# Engineering a nanobody against a transcriptional regulator

The target was a transcriptional regulator, or possibly one domain of it: MTIHTYTDLPLVDRAAFELACARHGFAPMQFDIRGEADPNDPEHGDMLIVRRGAWAQAYRIDARGQWLRQFEVDLNGRFFRQAPHA

The starting nanobody, numbered sequentially along its chain, was: QVQLVESGGGLVQPGGSLRLSCAASGFTISDYLMTWVRQAPGKGPEWIADIGFDSVQYRDDSTKGRFTISRDNAKNTLYLQMTSLKPEDTALYYCTALDVFGLTIGPGKRYRGPGTQVTVSS

In silico complex, binder last:
Amino acid sequence: MTIHTYTDLPLVDRAAFELACARHGFAPMQFDIRGEADPNDPEHGDMLIVRRGAWAQAYRIDARGQWLRQFEVDLNGRFFRQAPHA
Amino acid sequence: QVQLVESGGGLVQPGGSLRLSCAASGFTISDYLMTWVRQAPGKGPEWIADIGFDSVQYRDDSTKGRFTISRDNAKNTLYLQMTSLKPEDTALYYCTALDVFGLTIGPGKRYRGPGTQVTVSS
């Protein structure tokens, strides 16, 4: 499956993404999501770029939705929050 | 060790142009998601553009009309060409690198440089 924008994600992934956002106090609309091909490993499918303002993370899309577990780790670990304390 | 060093900032008049450079060492920039970010005094950081393997994204169409992100893999250097500069573009500009392909454990690490000051004033 080729993912270019958020609406290309499977409905299950979109629902899980929105629930993860809610659990951690984020609004899903704060994020921009796009797919990008990995030219070094085309057999594994696309990378998913998830951006909130100045912060971006990339995840490898897989059939089991494991990218959502990594995304929730980033939500919990303050990766997407504004400036961390020094 | 990973290092990013920006250069090319300075004082420029409104309507002017600048090309910012971000020289990388300790890693190969074509393996990373490279991003330009700016921060004006008293404001939060603001994303400008990024460049991945085969795509480029800009914050919005206005940014795309005036700013161009690019890279030279042979020099391991990221660029931001800025044109039609306005006083509101005054900020510290820095690059970031996100390592998403070299890690096997957890999310990729994010690196940033110290930045280069751009001041647009008459």

Every structure and outcome described here was computed, and none was measured.

## The binder's CDR2 loop

The first candidate, Asp50Trp in CDR2, was predicted to impair binding. It exchanged a small acid for a bulky aromatic ring, but neither it nor the starting design could be placed reliably on the target, so no contacts explained the result.

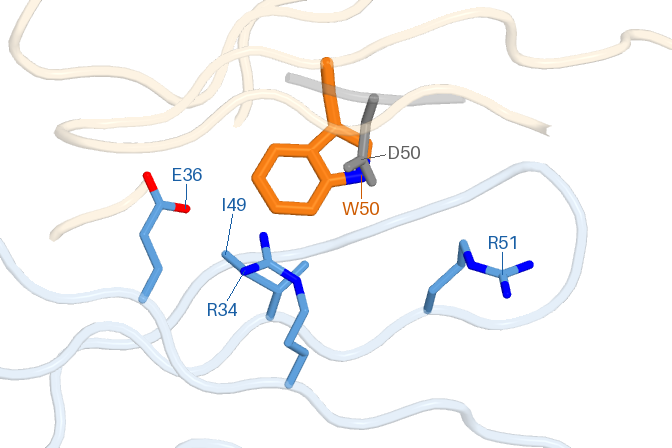
Asp50Trp, with the old side chain in gray, the new one in orange, and target Arg34, Glu36, Ile49 and Arg51 in blue. Here and below, any dashes link polar atoms that lie close in one sampled model; a bond that most other predictions lack is treated as absent in the text.

Gly52Glu and Phe53Trp together were expected to reduce affinity. They added negative charge and bulk to CDR2, but without a dependable model of the complex, neither could be singled out.

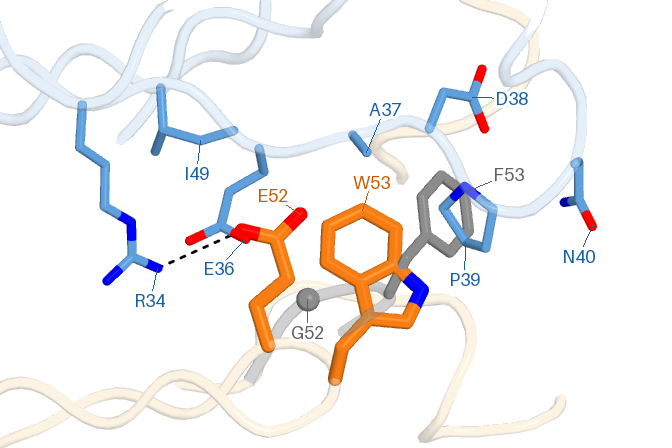
Gly52Glu and Phe53Trp, with target Arg34, Glu36 to Asn40, and Ile49.

Asp50Phe was predicted to impair binding, again with no reliable placement. Two aromatic replacements had now fared poorly, suggesting that position 50 needed its charge, its small size or both.

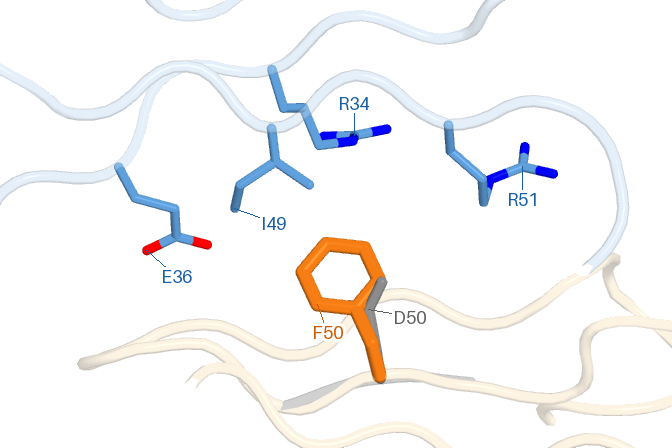
Asp50Phe, with target Arg34, Glu36, Ile49 and Arg51.

Gln57Asn was predicted to improve binding, and this candidate became the current lead. With the amide side chain one methylene shorter, the complex could be modelled credibly, and binder Asn57 rested against Arg34 on a target strand. The shorter residue may have fitted that surface better, although there were no trustworthy Gln57 contacts to compare.

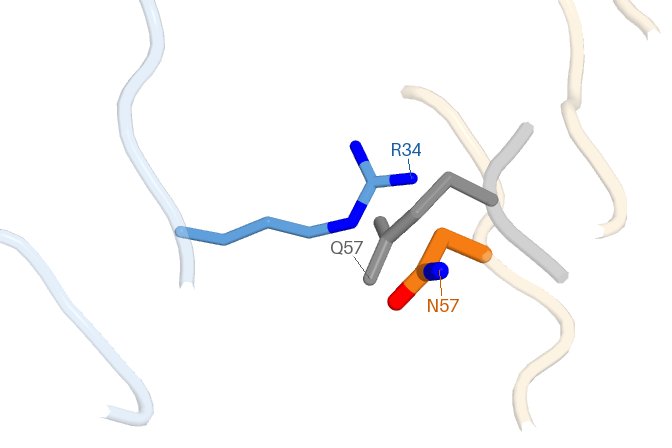
Gln57Asn, with target Arg34.

## The CDR loops and the target's strands

Combining Thr35Glu in CDR1 with Phe53Tyr in CDR2 left predicted affinity essentially unchanged. The hydrogen bond from binder Thr35 to target Arg51 became a salt bridge, while Tyr53 kept phenylalanine's backbone hydrogen bond to target Glu36 and its contacts with Ala37 and Pro39. The binder also shifted, bringing its Phe101 against target Asp38 and Met47 but drawing its Arg110 and Arg112 off target Phe79 and His85. Gains and losses may have cancelled, and neither mutation was kept.

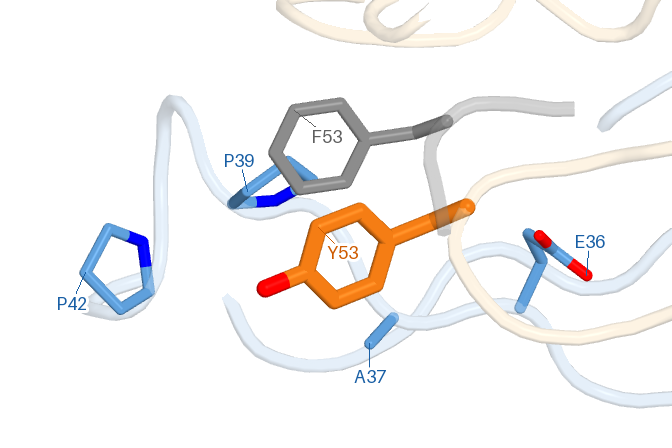
Phe53Tyr, with target Glu36, Ala37, Pro39 and Pro42.

Asp54Leu in CDR2, paired with Tyr111Val in CDR3, was expected to reduce affinity. Binder Asp54 had made a backbone hydrogen bond to target Glu36 despite their like charges, whereas Tyr111 had no consistent target contact. Any relief of repulsion was evidently insufficient, and the candidate could not be placed reliably. Either mutation might have disturbed the shape of its loop.

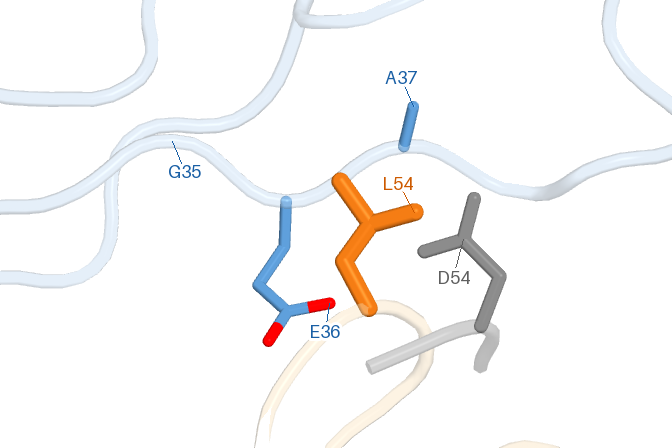
Asp54Leu, with target Gly35, Glu36 and Ala37.

Asn57Ser with Thr104Ser made no appreciable difference to predicted binding. Serine, like asparagine, lay against target Arg34, consistent with a short polar residue suiting position 57, and CDR3 residue 104 remained unengaged. A shift of the binder gave its Ser55 packing and a backbone hydrogen bond with target Glu36 and moved its Asp54 away from that acid, without net benefit. The current lead kept Asn57 and Thr104.

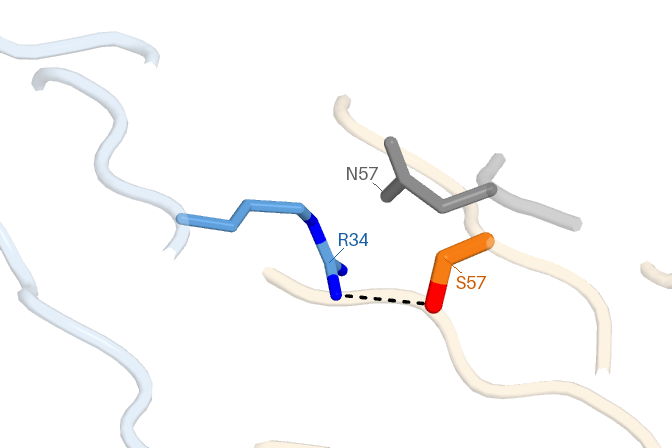
Asn57Ser, with target Arg34.

Thr104Leu was expected to leave affinity about the same. Neither residue made lasting contact with the target, so the added hydrophobic surface apparently had nothing to cover.

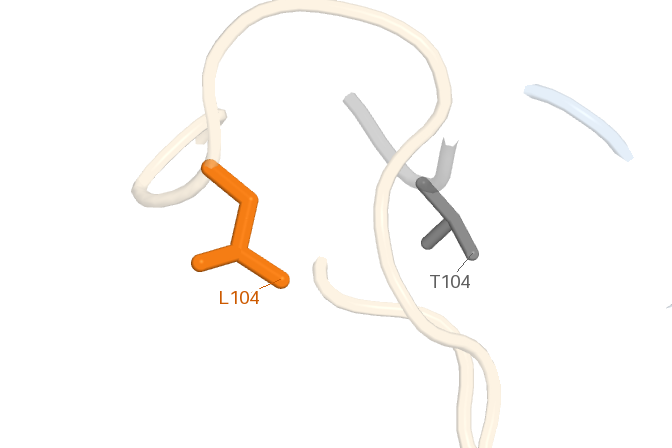
Thr104Leu, with the old binder laid onto the new pose and no target residue close enough to draw.

Gly52Asp with Tyr111Lys was predicted to impair binding severely. Binder Gly52 had only grazed target Glu36, and the mutated binder had no dependable placement. An aspartate there could have repelled Glu36, which would also fit the earlier candidate containing Gly52Glu. However, both candidates lacking Tyr111 had fared poorly too, so the cause remained unresolved.

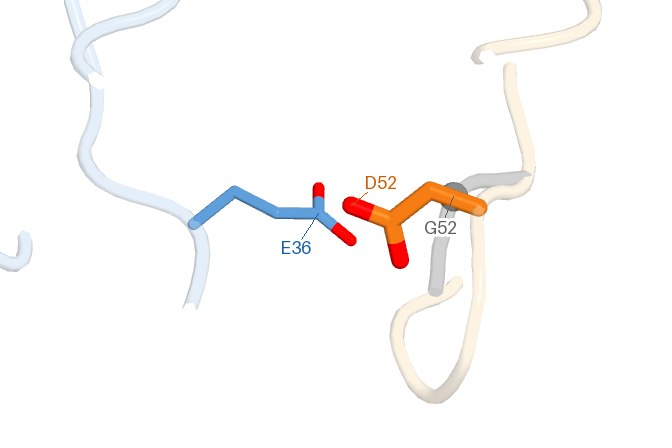
Gly52Asp laid onto the earlier design's pose, with target Glu36.

Predicted binding held steady with Arg110Tyr in CDR3. The arginine had lain against target Trp55 and Phe79 and formed a hydrogen bond to the Phe79 backbone. Tyrosine retained only the Trp55 contact, suggesting that the Phe79 interactions were dispensable in this setting. Arg110 stayed in the current lead.

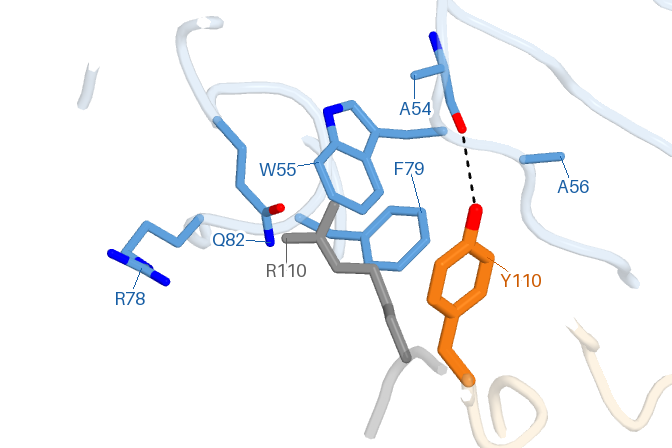
Arg110Tyr, with target Ala54, Trp55, Ala56, Arg78, Phe79 and Gln82.

Asp50Lys was expected to reduce affinity sharply. In the current lead, Asp50 formed salt bridges with target Arg34 and Arg51, whereas the lysine candidate gave no credible complex. Reversing the charge probably turned attraction into repulsion. A need for an acid beside these arginines would also account for the results with tryptophan and phenylalanine.

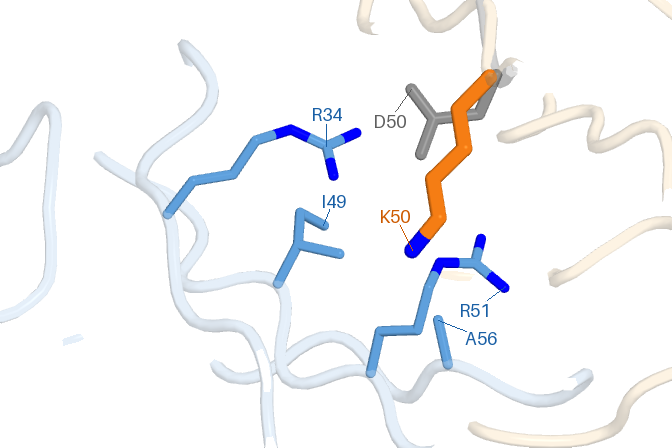
Asp50Lys laid onto the earlier design's pose, with target Arg34, Ile49, Arg51 and Ala56.

Ser55Asn in CDR2 was predicted to be neutral and was not kept. The serine's hydrogen bond to target Glu36 gave way to simple packing against the same residue, implying that this particular bond was not essential.

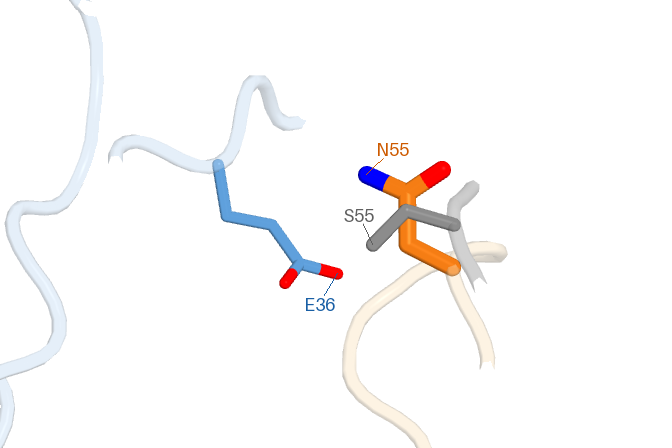
Ser55Asn, with target Glu36.

## CDR3 and the neighbouring surface

Phe101Ser in CDR3 was expected to enhance affinity, and it joined Gln57Asn in the current lead. The phenylalanine had only brushed target Asp38, and serine made no persistent contact, so the contacts did not explain the gain. Removing a large, poorly engaged ring may have let the loop settle more comfortably.

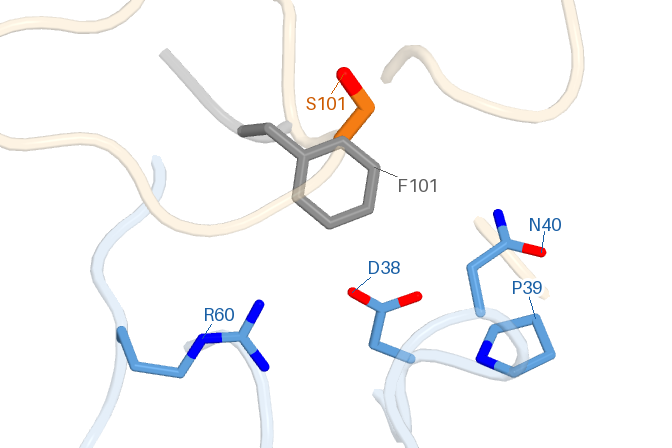
Phe101Ser, with target Asp38, Pro39, Asn40 and Arg60.

Gly108Leu, also in CDR3, was predicted to impair binding. Glycine's backbone hydrogen bond to target Gln57 was replaced by leucine packing against target Ala58. Binder Thr35, Val37 and Phe53 gained contacts, but binder Leu33, Pro45 and Phe53 parted from target Ile49, Trp55 and Met47, respectively. Having no side chain, glycine probably let the backbone approach the target strand while preserving this hydrophobic packing.

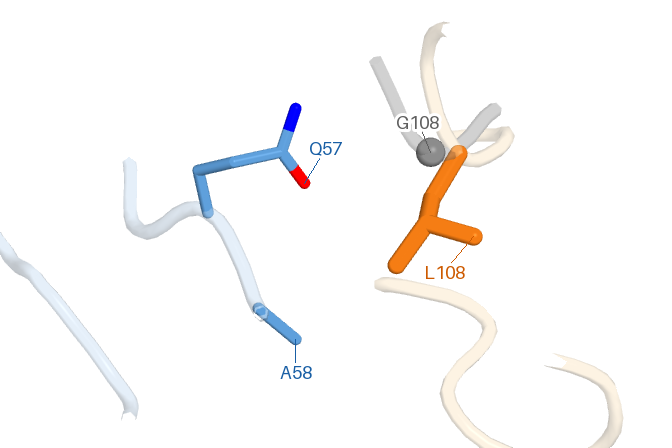
Gly108Leu, with target Gln57 and Ala58.

Phe53Tyr, now tested alone, had little effect on predicted affinity. The backbone hydrogen bond to target Glu36 and the contact with Pro39 persisted, while the ring traded target Asp38 and Met47 for Ala37 and Pro42. Extra packing by binder Val37, Leu98 and Val100 brought no overall advantage. Either aromatic ring seemed acceptable, and phenylalanine was retained.

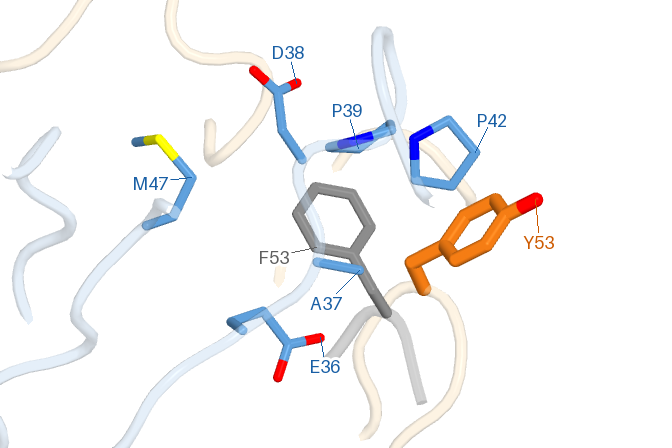
Phe53Tyr, with target Glu36 to Pro39, Pro42 and Met47.

With Pro107His in CDR3, predicted binding was much the same. Proline had skimmed target Gln57 and Asp74, and histidine touched Gln57 and Gln70 just as lightly. Binder Asp54 gained a hydrogen bond to the backbone of target Ala37, perhaps offsetting packing lost by binder Pro45 and Leu98. The current lead did not change.

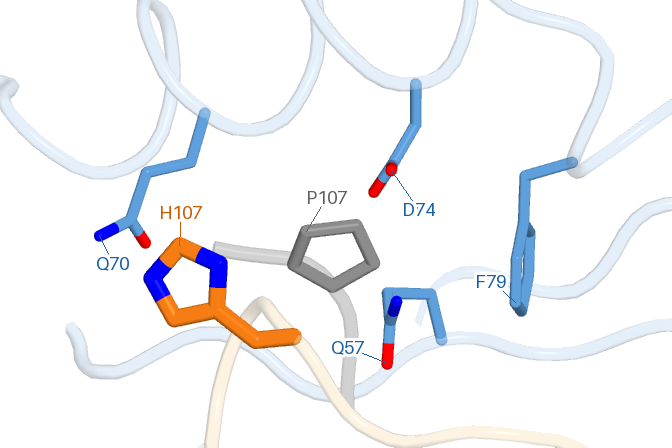
Pro107His, with target Gln57, Gln70, Asp74 and Phe79.

## Around target Arg34 and Glu36

Gly52Val and Ser101Lys together were predicted to improve binding, and both entered the current lead. Valine sat against target Glu36, which glycine had scarcely reached, while Lys101, like serine, had no stable target partner. Binder Asn57 gained a hydrogen bond to Glu36, and binder Val37 and Phe53 gained contacts with target Ala54 and Ala37, although Phe53 lost its backbone hydrogen bond to Glu36. Valine may have filled spare space, and lysine may have complemented the target's acidic residues from a distance, but their contributions were not separated.

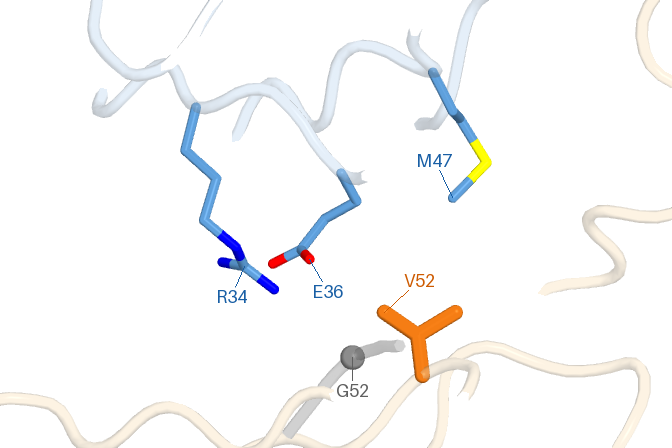
Gly52Val, with target Arg34, Glu36 and Met47.

Asp50Lys, repeated in this background, was expected to reduce affinity greatly. Binder Asp50 had still bridged target Arg34 and Arg51, and its replacement again left no reliable complex. The intervening mutations had apparently not eased the dependence on this charge pairing.

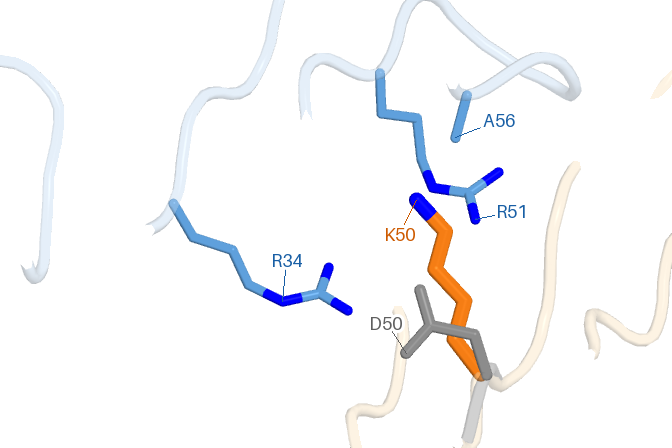
Asp50Lys laid onto the earlier design's pose, with target Arg34, Arg51 and Ala56.

Val52Asn with Pro107Leu was predicted to impair binding. Asn52 kept the packing against target Glu36 and added a hydrogen bond to it, while Leu107 only grazed target Gln70. Binder Thr35 and Trp47 also gained contacts, with target Arg51 and Asp32. However, binder Asp50 now lay near the like charge of Glu36, binder Phe53 lost target Ala37 and Met47, and binder Leu103 also lost Met47. Repulsion and lost hydrophobic packing plausibly outweighed the new bonds, though neither mutation could be blamed alone.

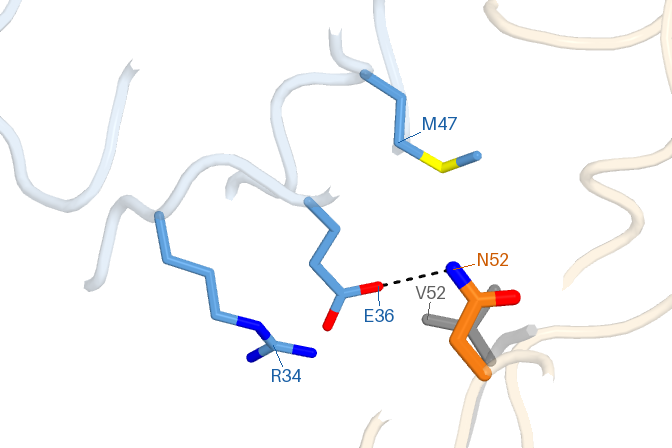
Val52Asn, with target Arg34, Glu36 and Met47.

## The interface as a whole

The best design differed from the start by Gly52Val, Gln57Asn and Phe101Lys. It was predicted to bind far better than the starting nanobody, and its interface was modelled with moderate confidence.

Its sequence was: QVQLVESGGGLVQPGGSLRLSCAASGFTISDYLMTWVRQAPGKGPEWIADIVFDSVNYRDDSTKGRFTISRDNAKNTLYLQMTSLKPEDTALYYCTALDVKGLTIGPGKRYRGPGTQVTVSS

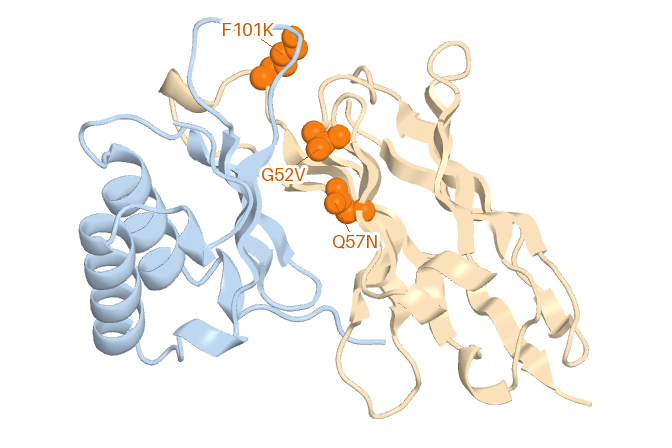
The whole final complex, with the target in pale blue, the binder in pale orange, and side chains that differ from the start as orange spheres.

Above all, the predictions favored aspartate at binder position 50, paired with target Arg34 and Arg51. Nearby, they favored a short polar residue at 57 against Arg34, and valine at 52 against target Glu36, although valine was tested only alongside Lys101. Phenylalanine or tyrosine at 53 suited the target loop around Pro39. In CDR3, glycine was preferred to leucine at 108, and a polar residue to phenylalanine at 101.

Hydrophobic contacts completed the modelled interface, with binder Leu33 against target Ile49, Val100 and Leu103 against target Met47, and Leu98 and Leu103 against target Ala58, though these binder residues were never varied. Binder positions 55, 104 and 110 tolerated the replacements tried, as 107 did histidine. The predictions argued against a positive or aromatic residue at 50 and, less certainly because the mutations came in pairs, against an acid at 52 or the replacement of Asp54 or Tyr111. They also favored preserving the packing around target Met47 and Ile49 over adding contacts at its expense.